# A nanobody against a Burkholderia stagnalis DUF3331 protein

Our target is the DUF3331 domain-containing protein from Burkholderia stagnalis.

Target sequence: MLNFTESPIGDARRSTRKRADRVISPLRPQLFVTILEAGDDALLIRWVESGRCHYGEQRWRLRAAARPGRCAISGQPIAPGEPVFRPVLRPAPVNGDEMIRPASVPRAGVTRDPCGTG

Starting nanobody, numbered sequentially like the target: QVQLQESGGGLVQAGGSLRLSCAASAAVKKLLLYGWYRQAPGKERAAAAAADRDGDEYAADSVKGRFTISRDNAKNTVYLQMNSLKPEDTAVYYCAAVGSSSYYEYYWGQGTQVTVSS

Predicted starting complex, target first:
Amino acid sequence: MLNFTESPIGDARRSTRKRADRVISPLRPQLFVTILEAGDDALLIRWVESGRCHYGEQRWRLRAAARPGRCAISGQPIAPGEPVFRPVLRPAPVNGDEMIRPASVPRAGVTRDPCGTG
Amino acid sequence: QVQLQESGGGLVQAGGSLRLSCAASAAVKKLLLYGWYRQAPGKERAAAAAADRDGDEYAADSVKGRFTISRDNAKNTVYLQMNSLKPEDTAVYYCAAVGSSSYYEYYWGQGTQVTVSS
């Protein structure tokens, strides 16, 4: 997020908020994905997909991929059985079959390749 | 680091059963993901079955209903129960696991041979 677009409220004292990196998904041009938080086996995801669904805060957990697919952040292919993050709410949300490869998750001290090397 | 050691492979007649064991150096209740891959001669290694901490399971279509993954937390062991074995199940079987500190990557065992005779 650009600094001049982030001077909305409280400009007299601009607090530096932690900013989430929003990604325009290579899977679909109307899909925007943000990793709000990342833990050991869980992500907090913002999923904005015009015309389909919108989740402001959605918990994703580490799973074995149930089927082949592509990472929602990098577009890289996913084989069945490999570790991926998926939404865990039951009953399944509209985006319940979507996946994020762990290589797309930013980590301290490690530069992320969008599923390219990881 | 998670160290994994498979055992229980061997020769079995078609229609028979076999249980593979995988001893883990870390507490198996803390594994984020654990599973079994197999590699038949001349083929790429592929996932056969996997499970996560929440009890969700993956099984390849070729083994659904025949293979069951489980764990014993007291023994720090993961199991693969293989029933109704077929000659096409002949492969080297590898235990794989993701620990909480493993950067979401599988650690691998050395493999155990399973041979199913007709």

Every structure here is computed, and every verdict on binding is drawn from those predicted structures rather than from measurement.

## CDR2 and the neighboring CDR3 contacts

We begin with Tyr58→Leu in the binder's CDR2, which, relative to the starting design, is predicted to disfavor complex formation. The tyrosine rests against the target's Ala66, Pro80 and Gly81. Leucine gives up the Pro80 and Gly81 contacts and only grazes the surface nearby. A broad ring probably covers this patch better than a short, branched chain can.

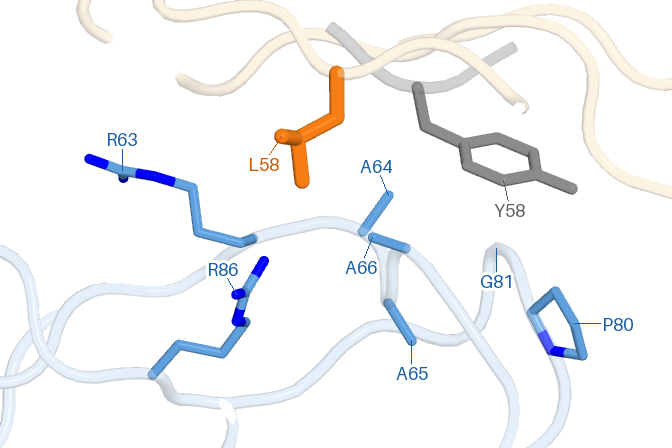
Tyr58→Leu near the target's Ala66, Pro80 and Gly81, with the old side chain gray, the new one orange and target residues blue. These views use one predicted model apiece and draw its polar contacts as dashes; some don't hold up in repeat predictions, and the text doesn't count them.

Asp54→Ser, in the same loop, makes predicted binding weaker. The aspartate forms salt bridges with Arg61 and Arg63, both on a strand of the target. Serine is polar but uncharged, and it just brushes Arg63. The likely cost is the loss of a negative charge beside those positive side chains.

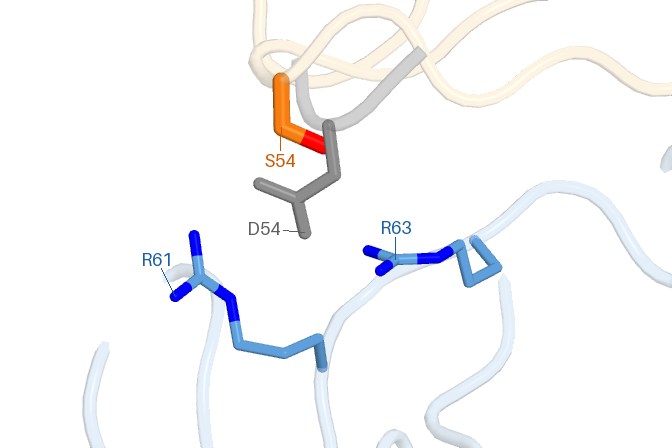
Asp54→Ser beside the target's Arg61 and Arg63.

Over in CDR3 we have Tyr103→Ile, and the predicted direction for binding is downward. The tyrosine lies against the target's Arg107, whereas isoleucine settles on Phe85, Pro102 and Val105. Its binder neighbor Tyr104 loses contact with the target's Asp40 and Phe85, and trades a hydrogen bond to the Gly39 backbone for bonds to the Val105 and Arg107 backbone. Isoleucine finds a greasy surface, then, but perhaps at the price of rearranging the loop.

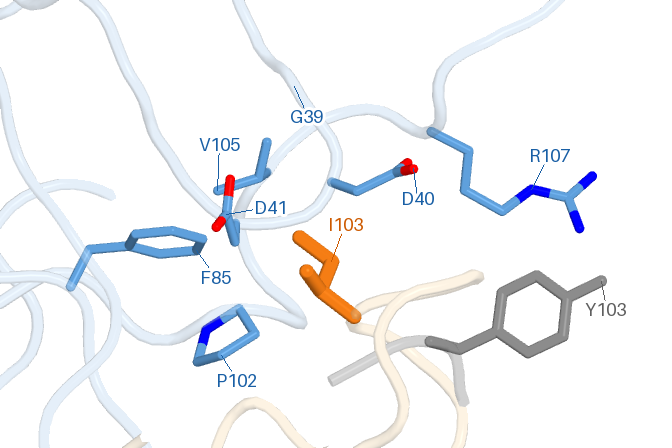
Tyr103→Ile with the target's Phe85, Pro102, Val105 and Arg107.

Back in CDR2, Asp54→Gln basically pushes predicted binding downward. Glutamine does make a hydrogen bond to the target's Arg61, but the salt bridges to Arg61 and Arg63 are gone. A neutral hydrogen bond appears to be a poor substitute for charge pairing here.

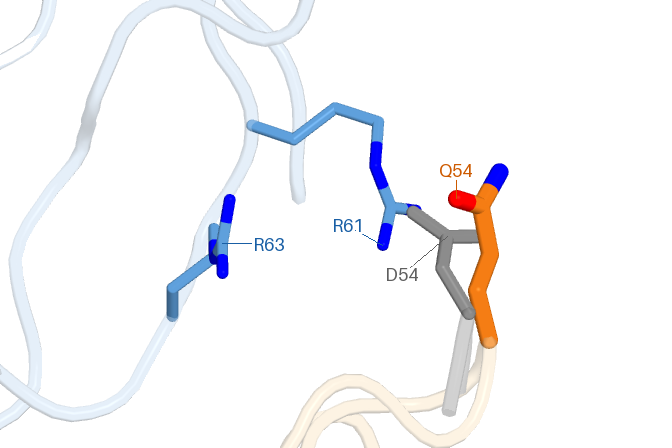
Asp54→Gln beside the target's Arg61 and Arg63.

When introduced into the binder's CDR3, Tyr104→Asn has little effect on predicted binding. That may surprise you, since the tyrosine bonds to the target's Gly39 backbone and leans on Asp40, Leu62, Phe85 and Pro102, while asparagine only skims Pro102 and Ala103. But the binder's Tyr103 leaves Arg107 and takes over the contacts with Asp40, Phe85 and Pro102. One ring seems to cover for the other.

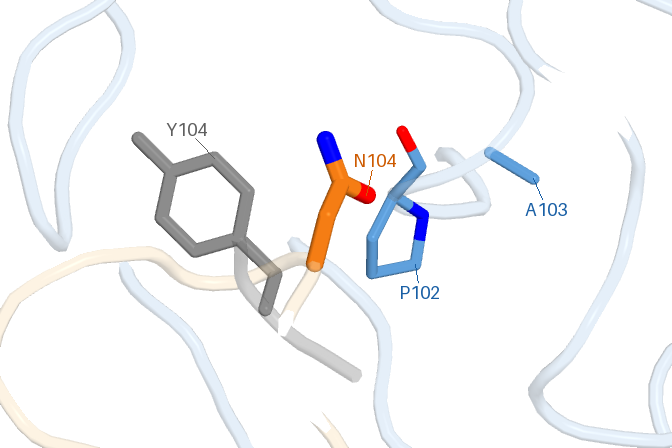
Tyr104→Asn near the target's Pro102 and Ala103, with the old binder laid onto the new pose.

Relative to the best design so far, still our starting sequence, Ser100→Arg in CDR3 seems to leave predicted complex formation unaffected. Serine hardly reaches the target's Asp40, while arginine lies against it and forms a salt bridge. Why no reward? Possibly the cost of ordering and partly dehydrating a long, charged side chain cancels the attraction.

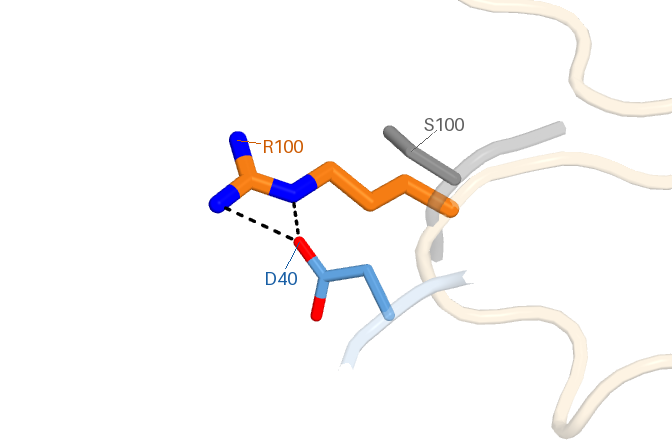
Ser100→Arg beside the target's Asp40.

Asp54→Leu makes binding weaker in the model. Leucine is close to aspartate in shape, but it cannot pair with the target's Arg61 and Arg63, and it holds no lasting contact at all. The binder's Asp52 also stops packing against Arg63. With serine, glutamine and leucine all falling short, the missing charge is the simplest explanation.

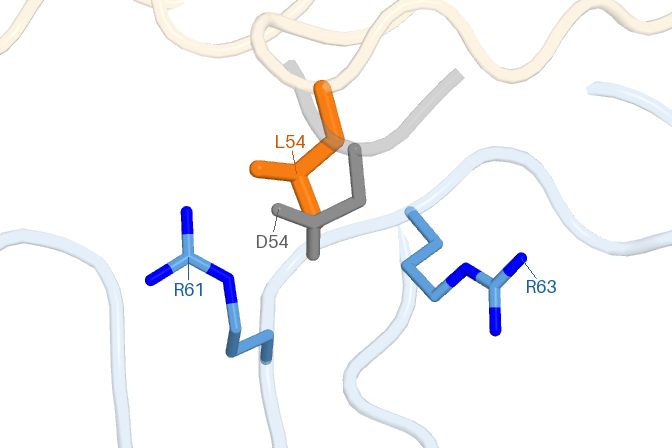
Asp54→Leu beside the target's Arg61 and Arg63.

For Ser100→Thr, the computed verdict on binding is no real change. The serine's faint touch on the target's Asp40 disappears, and threonine finds no stable partner. Elsewhere, the binder's Glu105 gains a salt bridge to Arg107 and its Tyr104 reaches Val105 of the target. Again, added contacts need not add up to a better design.

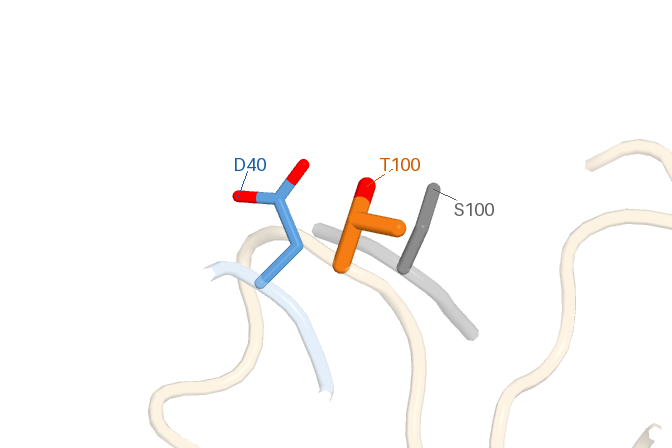
Ser100→Thr near the target's Asp40.

Tyr103→Ser basically moves predicted binding nowhere. The ring's contact with the target's Arg107 is lost, and serine puts nothing in its place. So that contact looks dispensable, which suggests that isoleucine's trouble at this position came from disturbing the loop.

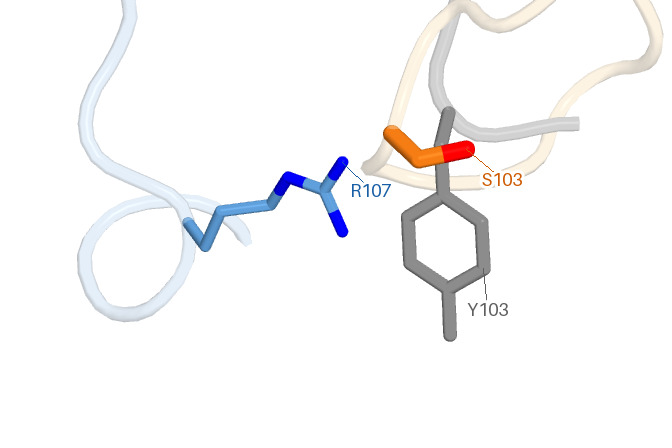
Tyr103→Ser near the target's Arg107.

Introduced into CDR2, Asp56→Trp severely impairs predicted binding. The aspartate forms a salt bridge with the target's Arg63. Tryptophan lies against Arg63 and Ala64, but the binder shifts its pose, Asp54 loses its own bridge to Arg63, and Asp52 no longer packs there. A bulky ring seems to unsettle the whole acidic cluster around this arginine. We keep the starting design.

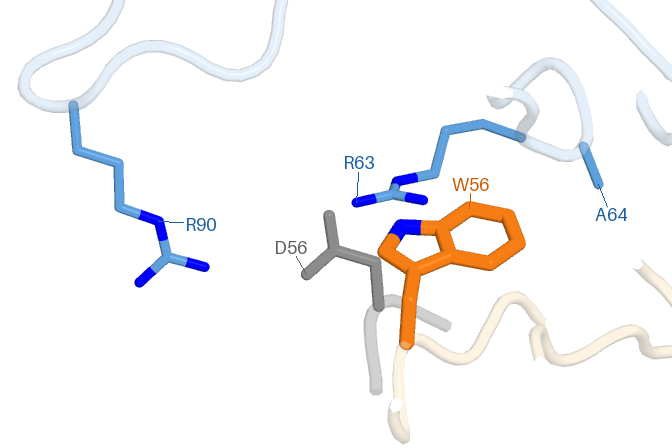
Asp56→Trp with the target's Arg63, Ala64 and Arg90.

## The Asp40 loop and the surfaces around it

Relative to the best design so far, Ser102→Pro in CDR3 is predicted to favor complex formation. The serine has no steady partner, and proline only brushes the target's Arg107, so we look elsewhere. The binder's Arg53 gains a salt bridge to Asp40, Ser100 settles against that same target residue, and Leu33 reaches Leu62. Some contacts go, including those of Tyr104 with the target's Asp40 and Pro102. Proline restricts the backbone, and it may hold CDR3 in a shape that suits this surface. We carry this mutation forward.

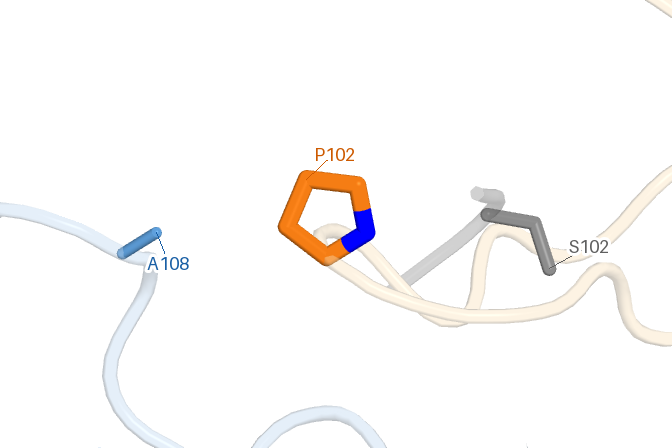
Ser102→Pro near the target's Ala108, with the old binder laid onto the new pose.

On this new background, Tyr104→Arg makes predicted binding weaker. The tyrosine now sits among the target's Leu43, Phe85 and Val105 and bonds to the Gly39 backbone. Arginine keeps Gly39 and Phe85 and adds a bond to the Asp40 backbone, but lets go of Leu43 and Val105. Meanwhile Asp40 loses its backbone hydrogen bond with the binder's Ser101 and its salt bridge with Arg53. A positive charge here may compete with those partners.

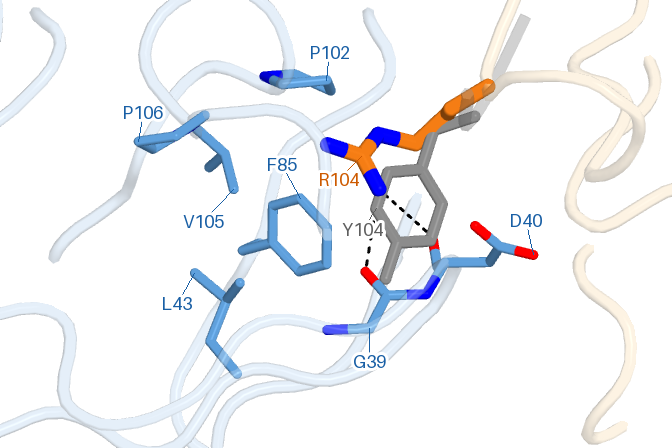
Tyr104→Arg with the target's Gly39, Asp40, Leu43, Phe85 and Val105.

Now Tyr58→Leu comes up again, this time alongside the binder's proline, and predicted binding heads sharply downward. Tyrosine covers the target's Ala64, Pro80 and Gly81, whereas leucine reaches only Ala64 and Ala66. On both backgrounds leucine abandons Pro80 and Gly81, which strengthens the case for a ring at this position.

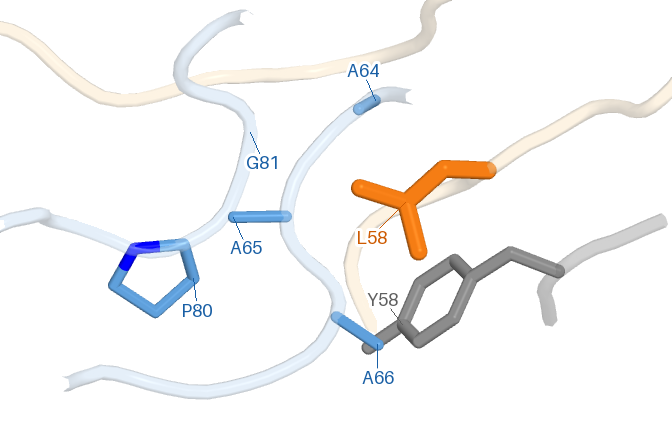
Tyr58→Leu with the target's Ala64, Ala66, Pro80 and Gly81.

Ser100→Phe basically pushes computed binding downward. In the best design so far, the serine fits against the target's Asp40, and phenylalanine scarcely touches it. The binder's Ser101 stops packing on Asp40 too, while Arg53 loses its bridge there and sits near the like-charged Arg61. Arginine and threonine were tolerated before the proline came in, but a large nonpolar ring seems ill suited to this acidic spot.

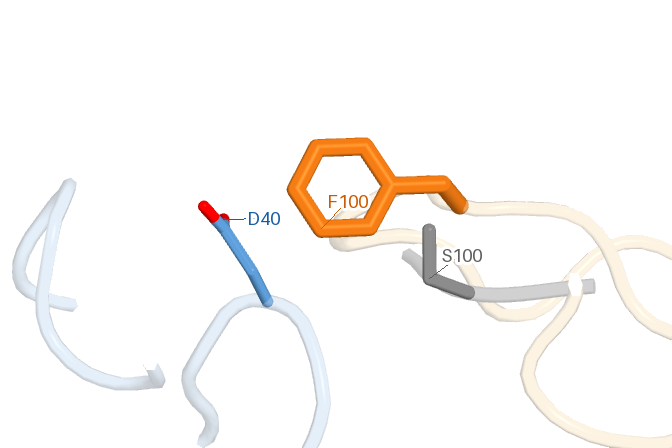
Ser100→Phe beside the target's Asp40.

When introduced into CDR1, Leu32→Phe impairs predicted binding. Leucine touches the target's Asp41 and Leu62. Phenylalanine lies against Asp40 and Asp41 instead, giving up its hydrophobic partner. The binder's Ser101 and Arg53 both lose their hold on Asp40, so the ring may be crowding out better partners for that loop.

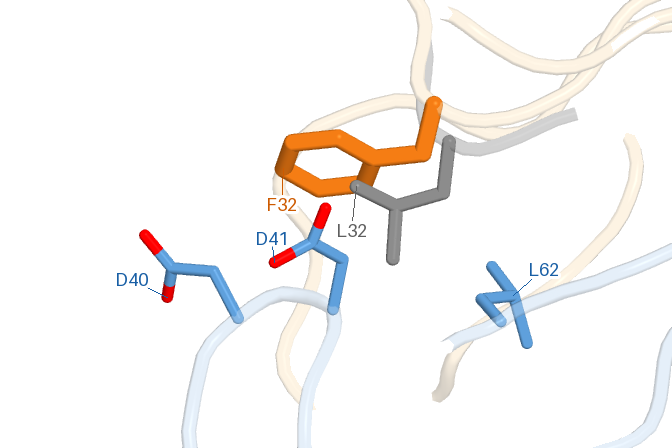
Leu32→Phe with the target's Asp40, Asp41 and Leu62.

Compared with the best design so far, Tyr104→Phe seems to leave predicted complex formation unaffected. The ring still nestles against the target's Leu43, Phe85 and Val105. The hydrogen bond to the Gly39 backbone goes, but the binder's Ser101 picks one up there, which may compensate. The bridge from Arg53 to the target's Asp40 is also lost, so that bridge alone probably cannot explain the earlier declines.

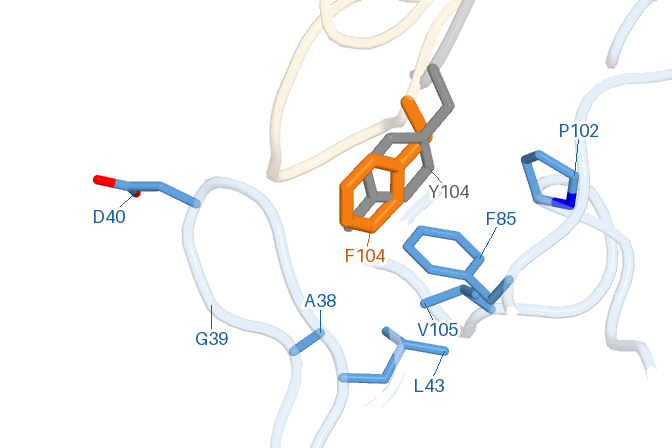
Tyr104→Phe with the target's Gly39, Leu43, Phe85 and Val105.

Tyr104→Glu makes predicted binding essentially no different. Yet the pose shifts, and glutamate leaves the tyrosine's hydrophobic patch to hover at the target's Arg107 and Arg112. The binder's Leu32, Leu33 and Arg53 each lose a contact, while Asp56 and Tyr58 gain packing. The contacts do not readily explain the tie, but we cannot call a ring at position 104 essential. Neither this mutation nor the phenylalanine is kept.

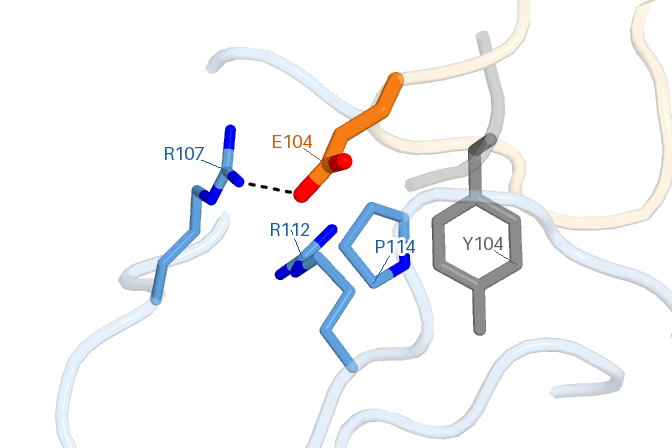
Tyr104→Glu near the target's Arg107, Arg112 and Pro114, with the old binder laid onto the new pose.

## The surface around Ala64 and Pro83

For Leu33→Phe in CDR1, the predicted direction for binding is upward. Both side chains lie on the same target residues, Leu62, Arg63, Ala64 and Pro83, but the larger, flatter ring may fill that space more completely. CDR3 gains as well: the binder's Val98 reaches the target's Pro102, and Tyr106 rests on Ala103 and bonds to its backbone. This mutation joins the proline in the best design so far.

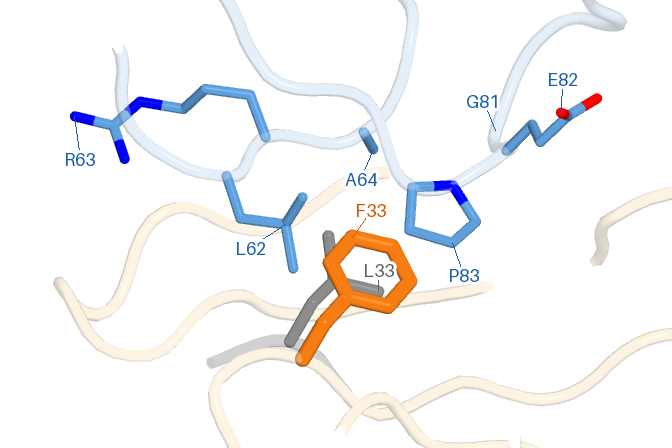
Leu33→Phe with the target's Leu62, Arg63, Ala64 and Pro83.

Tyr58→Trp basically leaves predicted binding where it is. Tryptophan covers the same Ala64, Pro80 and Gly81 of the target as tyrosine does, in keeping with a preference for rings. The binder's framework Tyr37 gains a contact with Leu2, and Asp56 loses its bridge to Arg63. That hints that the heavy cost of Asp56→Trp involved more than its own salt bridge. We keep the tyrosine.

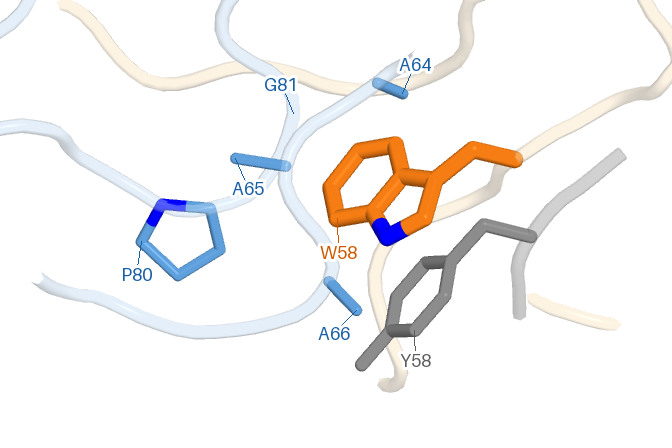
Tyr58→Trp with the target's Ala64, Pro80 and Gly81.

## What this target wants from a binder

The best design overall carries Leu33→Phe/Ser102→Pro. It is predicted to bind better than the starting nanobody, and its modelled interface is a confident one.

Its sequence: QVQLQESGGGLVQAGGSLRLSCAASAAVKKLLFYGWYRQAPGKERAAAAAADRDGDEYAADSVKGRFTISRDNAKNTVYLQMNSLKPEDTAVYYCAAVGSSPYYEYYWGQGTQVTVSS

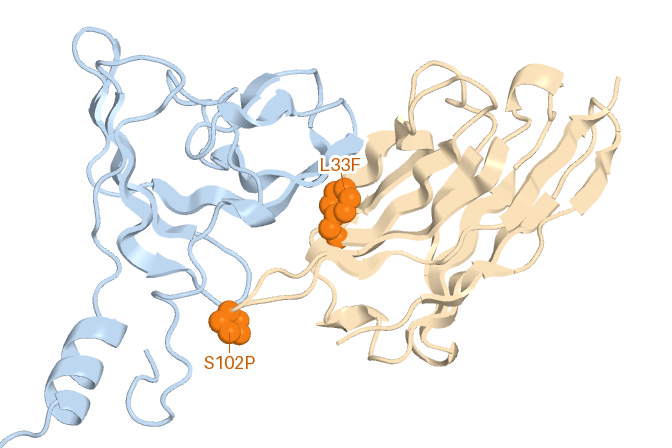
The whole final complex, with the target pale blue, the binder pale orange and the side chains that differ from the start as orange spheres.

The predictions favor an acidic CDR2 facing the target's Arg61 and Arg63. The binder's Asp52, Asp54 and Asp56 supply that charge, with the clearest evidence at position 54, while Arg53 pairs with the target's Asp40 and Asp41. Nearby, they favor aromatic rings: phenylalanine at binder position 33 over the target's Leu62, Arg63, Ala64 and Pro83, and tyrosine or tryptophan at 58 over Pro80 and Gly81.

In CDR3, they favor proline at 102, with the small Ser100 and Ser101 lying against the target's Asp40 loop. Tyr104 covers the target's Leu43, Phe85 and Val105, though several replacements are tolerated, and the ring at binder position 103 appears optional.

What the predictions discourage in the binder is a neutral residue at 54, tryptophan at 56 and leucine at 58. They also count against isoleucine at 103, arginine at 104 and phenylalanine at 32 or 100, each of which disturbs the binder's modelled contacts with the target's Asp40 loop.